# Fitting a minibinder to a BlaI/MecI/CopY family regulator

A surface that mixes oily and charged side chains asks two things of a binder: cover the nonpolar groups closely, and leave every charge with either water or a partner. The site here is such a surface, made of helices rich in leucine, isoleucine and phenylalanine, with aspartate, glutamate and lysine among them. It belongs to a BlaI/MecI/CopY family transcriptional regulator from an unclassified Anaerotignum, and the sequence may cover only one domain.

Target sequence: MNTGRLASSSEQKVLNVLLESDTKMTVKEVCKIIKEKDGIEWNVRTVSTFLVRLEEKKLVEHEKIGITNHYYPIVEGEAYKMKASKNFLKSYFNGSFTNMLSAFTDSGELTKEDVKELRDIIDKLK

Starting binder, 67 residues: STAAERLFVLTEKIARAARKFPRRVVPDPVERRRAMRFAQGVVDVLDSMADELQAREERARRRAQGQ

Here is the predicted structure of the unmutated complex.
Amino acid sequence: MNTGRLASSSEQKVLNVLLESDTKMTVKEVCKIIKEKDGIEWNVRTVSTFLVRLEEKKLVEHEKIGITNHYYPIVEGEAYKMKASKNFLKSYFNGSFTNMLSAFTDSGELTKEDVKELRDIIDKLK
Amino acid sequence: STAAERLFVLTEKIARAARKFPRRVVPDPVERRRAMRFAQGVVDVLDSMADELQAREERARRRAQGQ
Repeated sequence: MNTGRLASSSEQKVLNVLLESDTKMTVKEVCKIIKEKDGIEWNVRTVSTFLVRLEEKKLVEHEKIGITNHYYPIVEGEAYKMKASKNFLKSYFNGSFTNMLSAFTDSGELTKEDVKELRDIIDKLK
Repeated sequence: STAAERLFVLTEKIARAARKFPRRVVPDPVERRRAMRFAQGVVDVLDSMADELQAREERARRRAQGQ
């Protein structure tokens, strides 16, 4: 599976900051935004580690401006978010989510047609 | 109806099913609470996907209207 192409939960917070920015960002700028958005005080080393991992996954790149690295995403924001959500739900179709839907179908809370329609909508997302 | 509208309807049915999940199906209260949290997490993701799908459909309609 291509799981190495998706950000982890913590890496996703960093990637989201880059995806929402109009400009390339330094590690310090990312730290500032994460504190403002999530109330999380990650130090520069921690955020730098997540950026390296995101580069290894081909989700971000950097360019050096002066002596400082500036990071930017190399994936489209809305397309990546949709793909990540789709993959998250599809992984659950083989486990706990599938069991949950089956229980709801067996108890009459959902129909088999509801489940099929849900799968069709998710599969058609780009 | 649009794909976003259908997804919203399905998501609401799942949310209601999760709140009404019978005690006879998951009788242990700890396991039932875990199952309900899991179902809520799924609902939150589906709601987010439906919101994005609706935004895409609205943008497509505006482009078709020359706006």

Every structure and outcome here is a computational prediction, not an experimental measurement. The binder meets the target with two helices and their connecting loop. Each mutant carries one mutation in the binder and is compared with the parent sequence, the best design up to that point.

## Nonpolar contacts of the helices and loop

L7F enlarges a helix 1 leucine that rests against target I121. The mutant scores below the parent sequence, and the model cannot place it on the target with confidence. Phenylalanine is just as nonpolar, but its rigid ring may fit poorly where a branched chain sat.

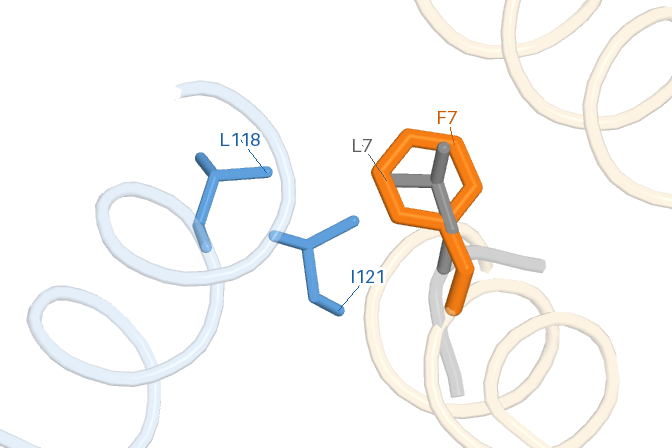
L7F near target L118 and I121, with the old side chain in gray, the new one in orange and target residues in blue. In every panel, a dashed line is a polar contact in that particular model; the text follows the consensus of the predictions, so the two can differ.

On helix 2, V45Y replaces a valine nestled against target S85, F88 and L89. Predicted affinity is lower, and no reliable binding mode emerges. The space probably cannot hold a large ring with a hydroxyl group.

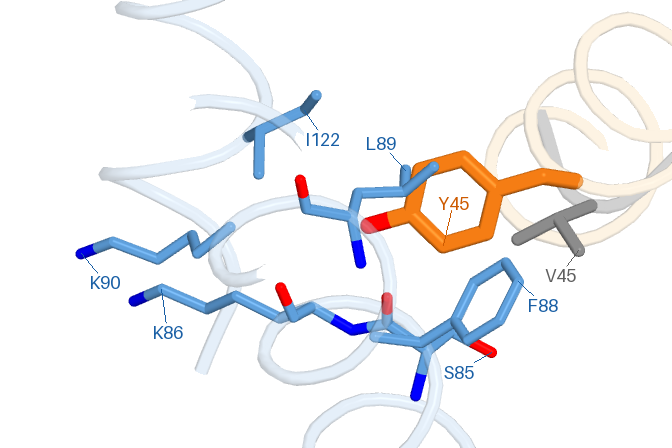
V45Y with target S85, K86, F88 and L89.

F21D puts an acid in place of the loop phenylalanine that lies on target A103 and F104. This is predicted to destabilize the complex, whose geometry becomes uncertain. Aspartate likely gives up ring packing while bringing a charge to a surface that cannot pair with it.

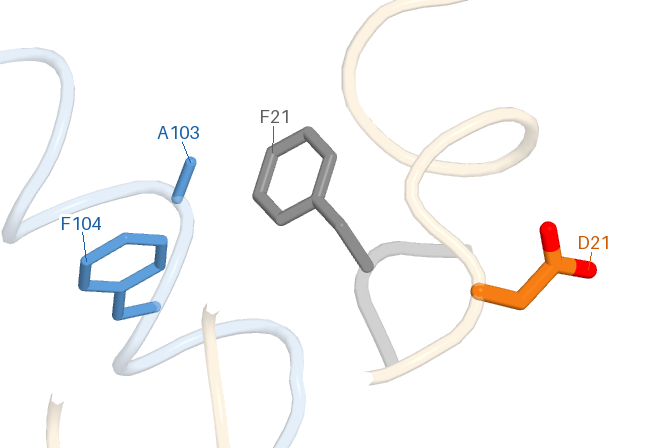
F21D beside target A103 and F104.

M49E alters a helix 2 methionine that reaches target M82, S85, K86, L89 and L125. The modelled interaction gets weaker, with no well-defined arrangement. Although target K86 could offer a countercharge, the surroundings are largely nonpolar and would presumably make a carboxylate costly to bury.

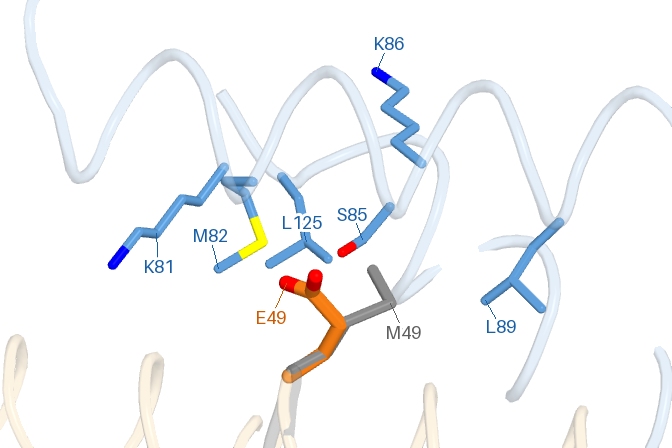
M49E among target M82, S85, K86, L89 and L125.

A17H introduces a ring on helix 1, where alanine touches target F104 and E109. The mutant is predicted to bind far worse, and its placement is unreliable. Alanine lets a helix approach closely, so histidine may simply be too large.

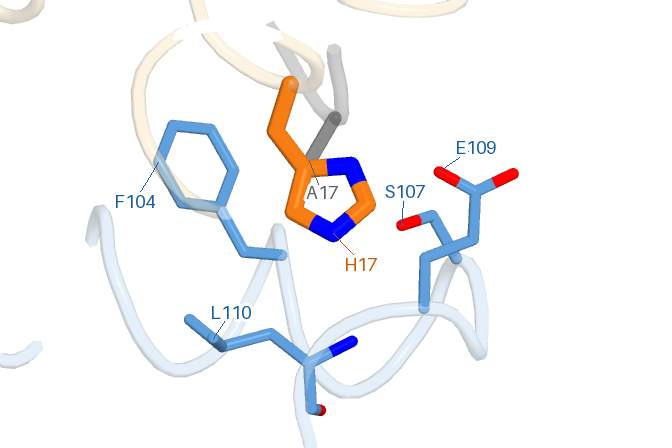
A17H with target F104, S107, E109 and L110.

M49Q swaps the methionine lying between target M82, L89 and L125 for a neutral side chain of similar length. It scores below the parent sequence, again without a trustworthy pose. Since both glutamine and glutamate fall short, polarity seems a better explanation than charge alone.

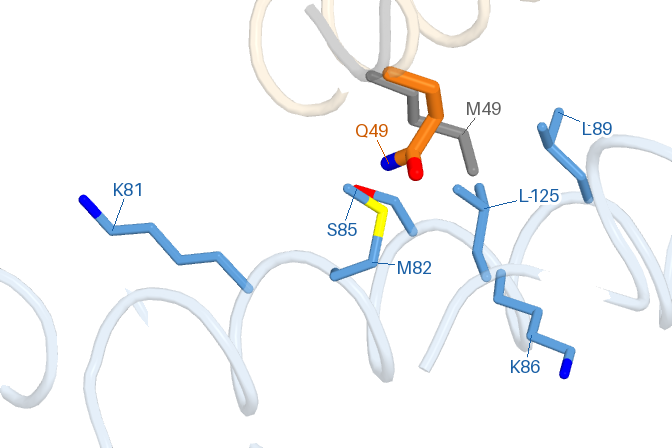
M49Q among target M82, S85, K86, L89 and L125.

## The acidic rim and the methionine site

R6N removes a helix 1 arginine that lies along target E117 and forms a salt bridge with it. Predicted affinity is lower, and the model is unsure where the binder sits. Short, neutral asparagine probably has neither the reach nor the charge to replace that pairing.

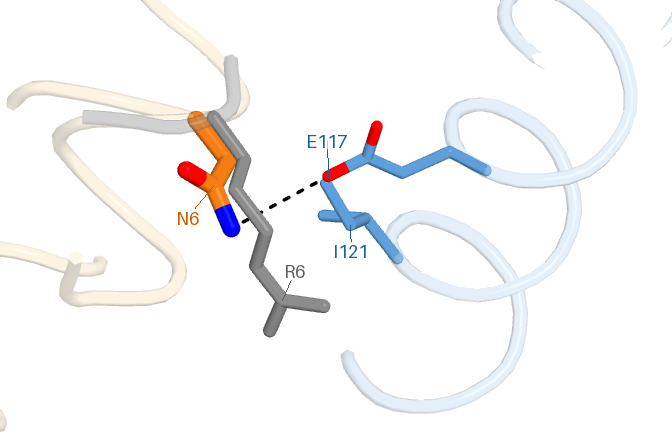
R6N near target E117 and I121.

M49N places a short amide where methionine contacts target M82, L89, L125 and their neighbors. The mutant is predicted to bind worse and has no dependable pose. All three substitutions here are polar, which suggests that this position needs nonpolar bulk.

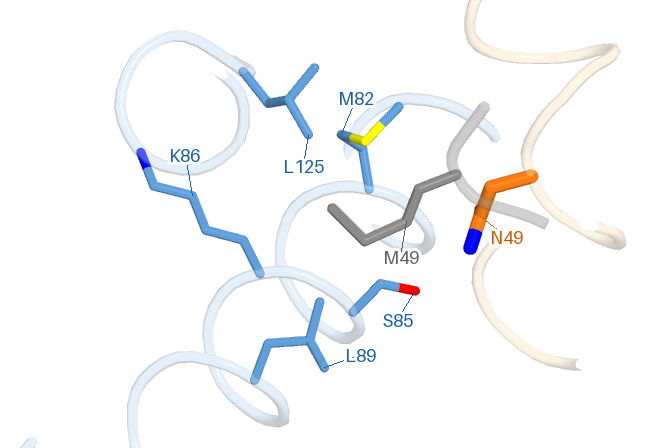
M49N among target M82, S85, K86, L89 and L125.

In the loop, K20L replaces a lysine that only grazes target E109. The modelled interaction gets weaker. Leucine makes equally little contact, and binder F38 loses touch with target S96. Losing a positive charge near an acid may matter, though the contacts give no clear answer. The starting design remains the parent sequence.

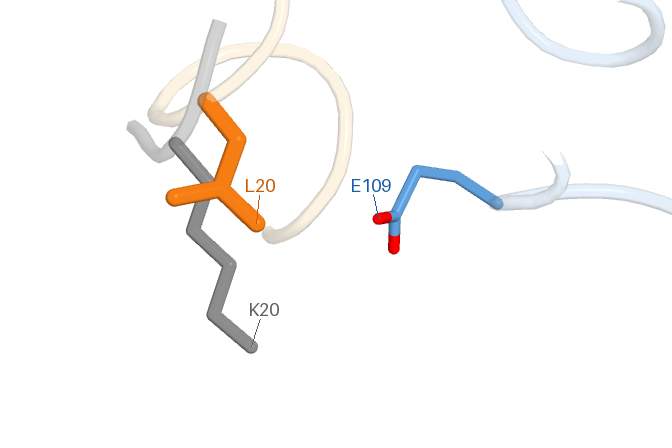
K20L beside target E109.

## The aromatic patch and its surroundings

F38E puts an acid on helix 2, where phenylalanine packs against target Y92, S96, F97 and M100. The mutant scores far above the parent sequence and takes its place.

The binder shifts on the target. Its E38 lies against target A84, N87 and F88 and forms a hydrogen bond with N87. Binder F21 gains contact with target F88 and Y92, and binder K20 forms a salt bridge with target E109. In exchange, binder V42 leaves target F97, and binder V45 leaves target F88 and L89. One plausible reading is that removing the ring at position 38 lets the binder settle differently, with F21 covering more of the aromatic patch. Judging the glutamate by the phenylalanine's old neighbors would miss this, because the neighbors change.

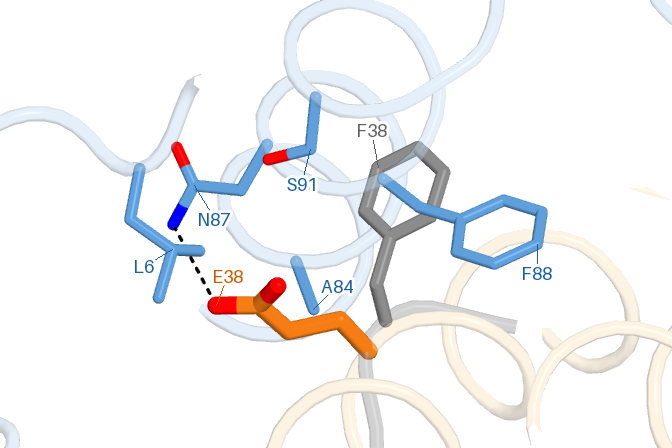
F38E with target A84, N87, F88 and S91.

With F38E carried forward, E12R reverses the charge of a helix 1 residue that has no lasting target contact. Predicted affinity is about the same, so the mutation is not kept. Arginine also stays clear of the target. Elsewhere, binder S48 gains a hydrogen bond to target K81, while binder R37 loses a salt bridge to target E20. Position 12 probably faces solvent, where either charge is tolerated.

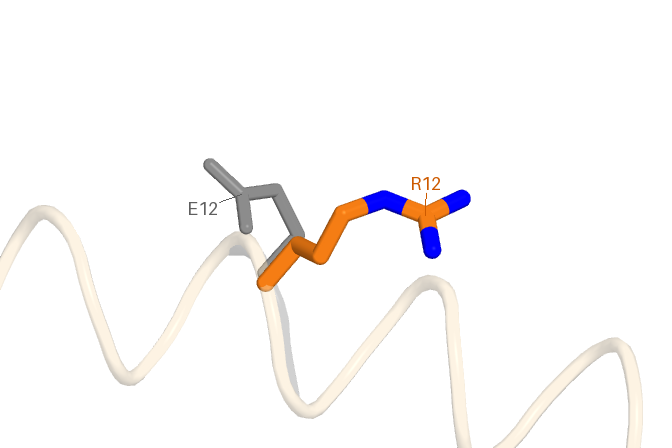
E12R, with no target residue close enough to be drawn.

P22V replaces a loop proline that just brushes target F88. The mutant scores level with the parent sequence, which stays in place. Valine packs against target F88, and binder V25 reaches target Y92. The added contact may be offset by losing proline's rigidity.

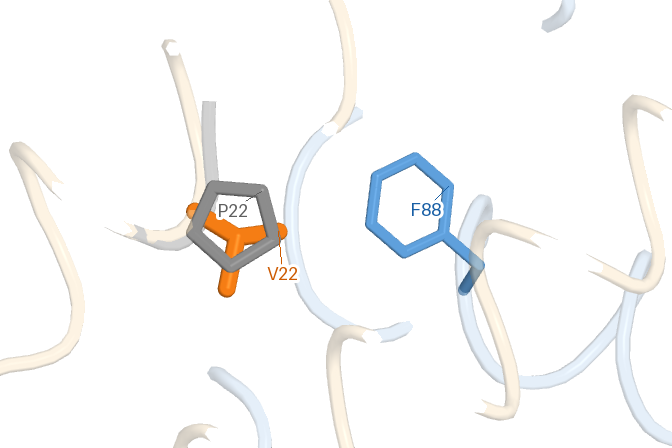
P22V beside target F88.

F21Y adds a hydroxyl to the loop ring that now sits among target F88, Y92, F93 and F104. It is predicted to destabilize the complex greatly. The binder moves, leaving tyrosine against target A103 and F104. Binder I14, A39 and V42 gain contacts with target L101, M100 and F97, respectively, but binder L7, K13 and V26 lose theirs with target I121, D114 and Y92. The aromatic cluster may lack room or a partner for the hydroxyl. Together with F21D, this suggests that position 21 favors a purely nonpolar side chain.

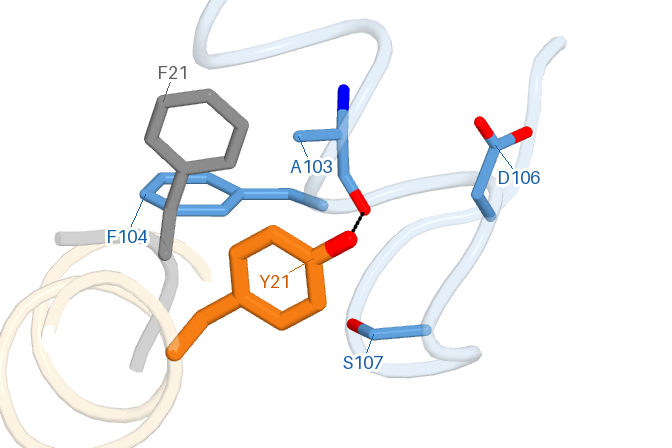
F21Y with target A103, F104, D106 and S107.

## Along helix 2 and the end of helix 1

D44Q neutralizes a helix 2 aspartate that lies against target K81. The modelled interaction is essentially unchanged, and the mutation is set aside. Glutamine keeps that contact, binder L46 gains one with target F97, and the salt bridge from binder R37 to target E20 disappears. The negative charge at position 44 appears to be dispensable.

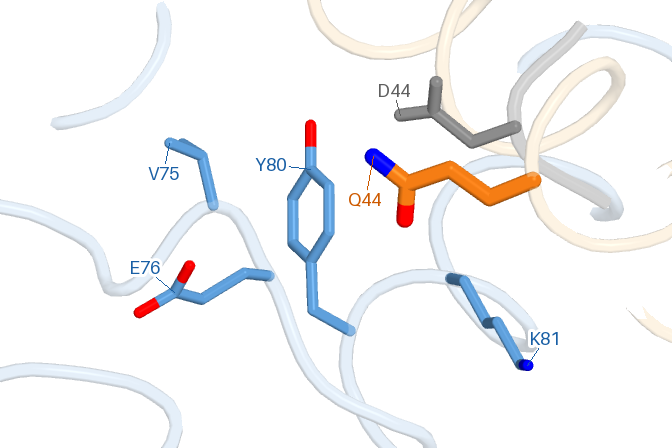
D44Q near target V75, E76, Y80 and K81.

Farther along helix 2, L53N replaces a leucine that meets target L125. Predicted affinity is much lower, and the model settles on no convincing pose. A small amide probably cannot stand in for leucine-to-leucine packing, and asparagine is also a poorer helix former.

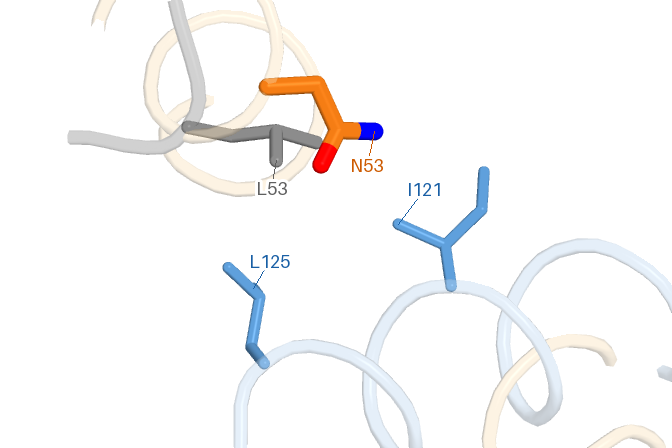
L53N near target I121 and L125.

A18E changes a helix 1 alanine that rests on target F104. The mutant scores far below the parent sequence, with its position on the target unresolved. Glutamate likely crowds the ring and brings a negative charge near target E109. As with A17H, this stretch seems to have little room to spare.

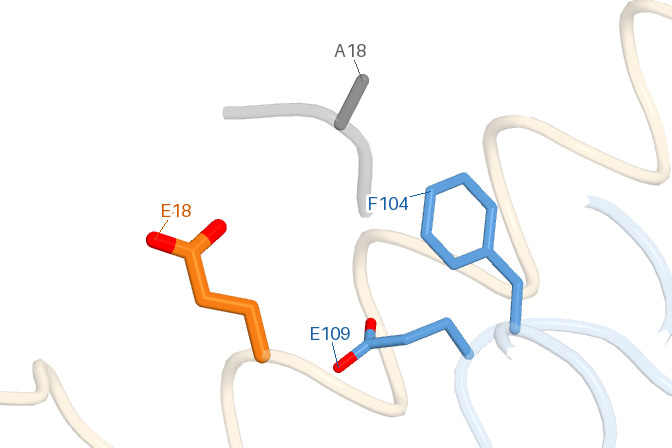
A18E with target F104 and E109.

D47Y puts an aromatic ring on helix 2 in place of an aspartate with no persistent target contact. The mutant is predicted to bind better and becomes the parent sequence. Tyrosine makes no steady contact either, and the differences appear across the binder. Its I14 gains target L101 and F104, and its R16 reaches target E109, while binder K13, A17 and F21 lose contact with target L110, E109 and Y92, respectively. The effect may be indirect, through helix stability or overall charge, but the contacts do not establish a cause.

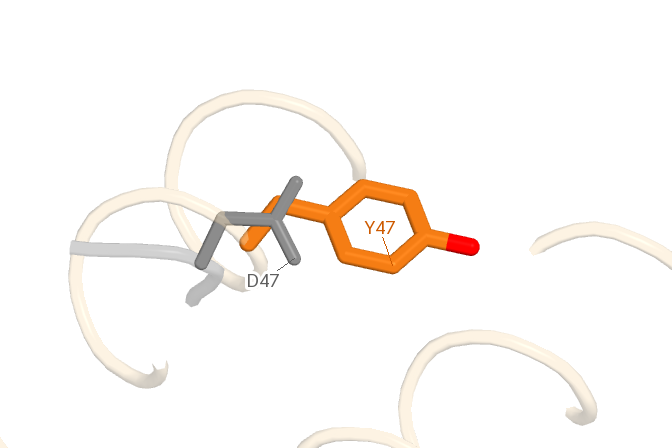
D47Y, with no target residue close enough to be drawn.

## What the target asks of a binder

The best design overall is F38E+D47Y, which scores far above the starting binder and has a confidently predicted interface.

Final sequence: STAAERLFVLTEKIARAARKFPRRVVPDPVERRRAMREAQGVVDVLYSMADELQAREERARRRAQGQ

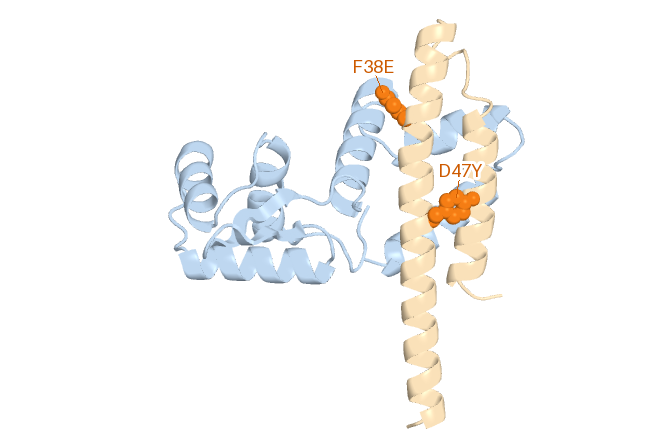
The whole final complex, with the target in pale blue, the binder in pale orange and the side chains at positions 38 and 47 as orange spheres.

The predictions favor a continuous nonpolar face. On helix 1, binder L7 meets target I121, and binder L10 and I14 meet target L118. Small alanines at positions 17 and 18 lie on target F104, and binder F21 sits among target F88, F93 and F104. On helix 2, binder V42 and L46 cover target F97, binder V45 meets target K81 and M82, and binder M49 and L53 close over target L125. Positions 10, 14, 42 and 46 are not mutated here, so their roles are inferred from contacts alone.

Along the acidic rim, the models favor positive partners: binder R6 pairs with target E117, K13 with target D114, R16 and K20 with target E109, and R24 with target D106. They also prefer glutamate to phenylalanine at position 38, beside target F88, and tyrosine to aspartate at position 47, away from the interface. Positions 12, 22 and 44 tolerate the changes tried.

The predictions argue against larger side chains at 17 and 18, polar groups at 21, 49 and 53, rings at 7 and 45, and loss of the positive charge at 6 or 20. The evidence for positions 6, 7, 17, 20, 45 and 49 comes from before the binder shifted, so those preferences are less certain in the final arrangement.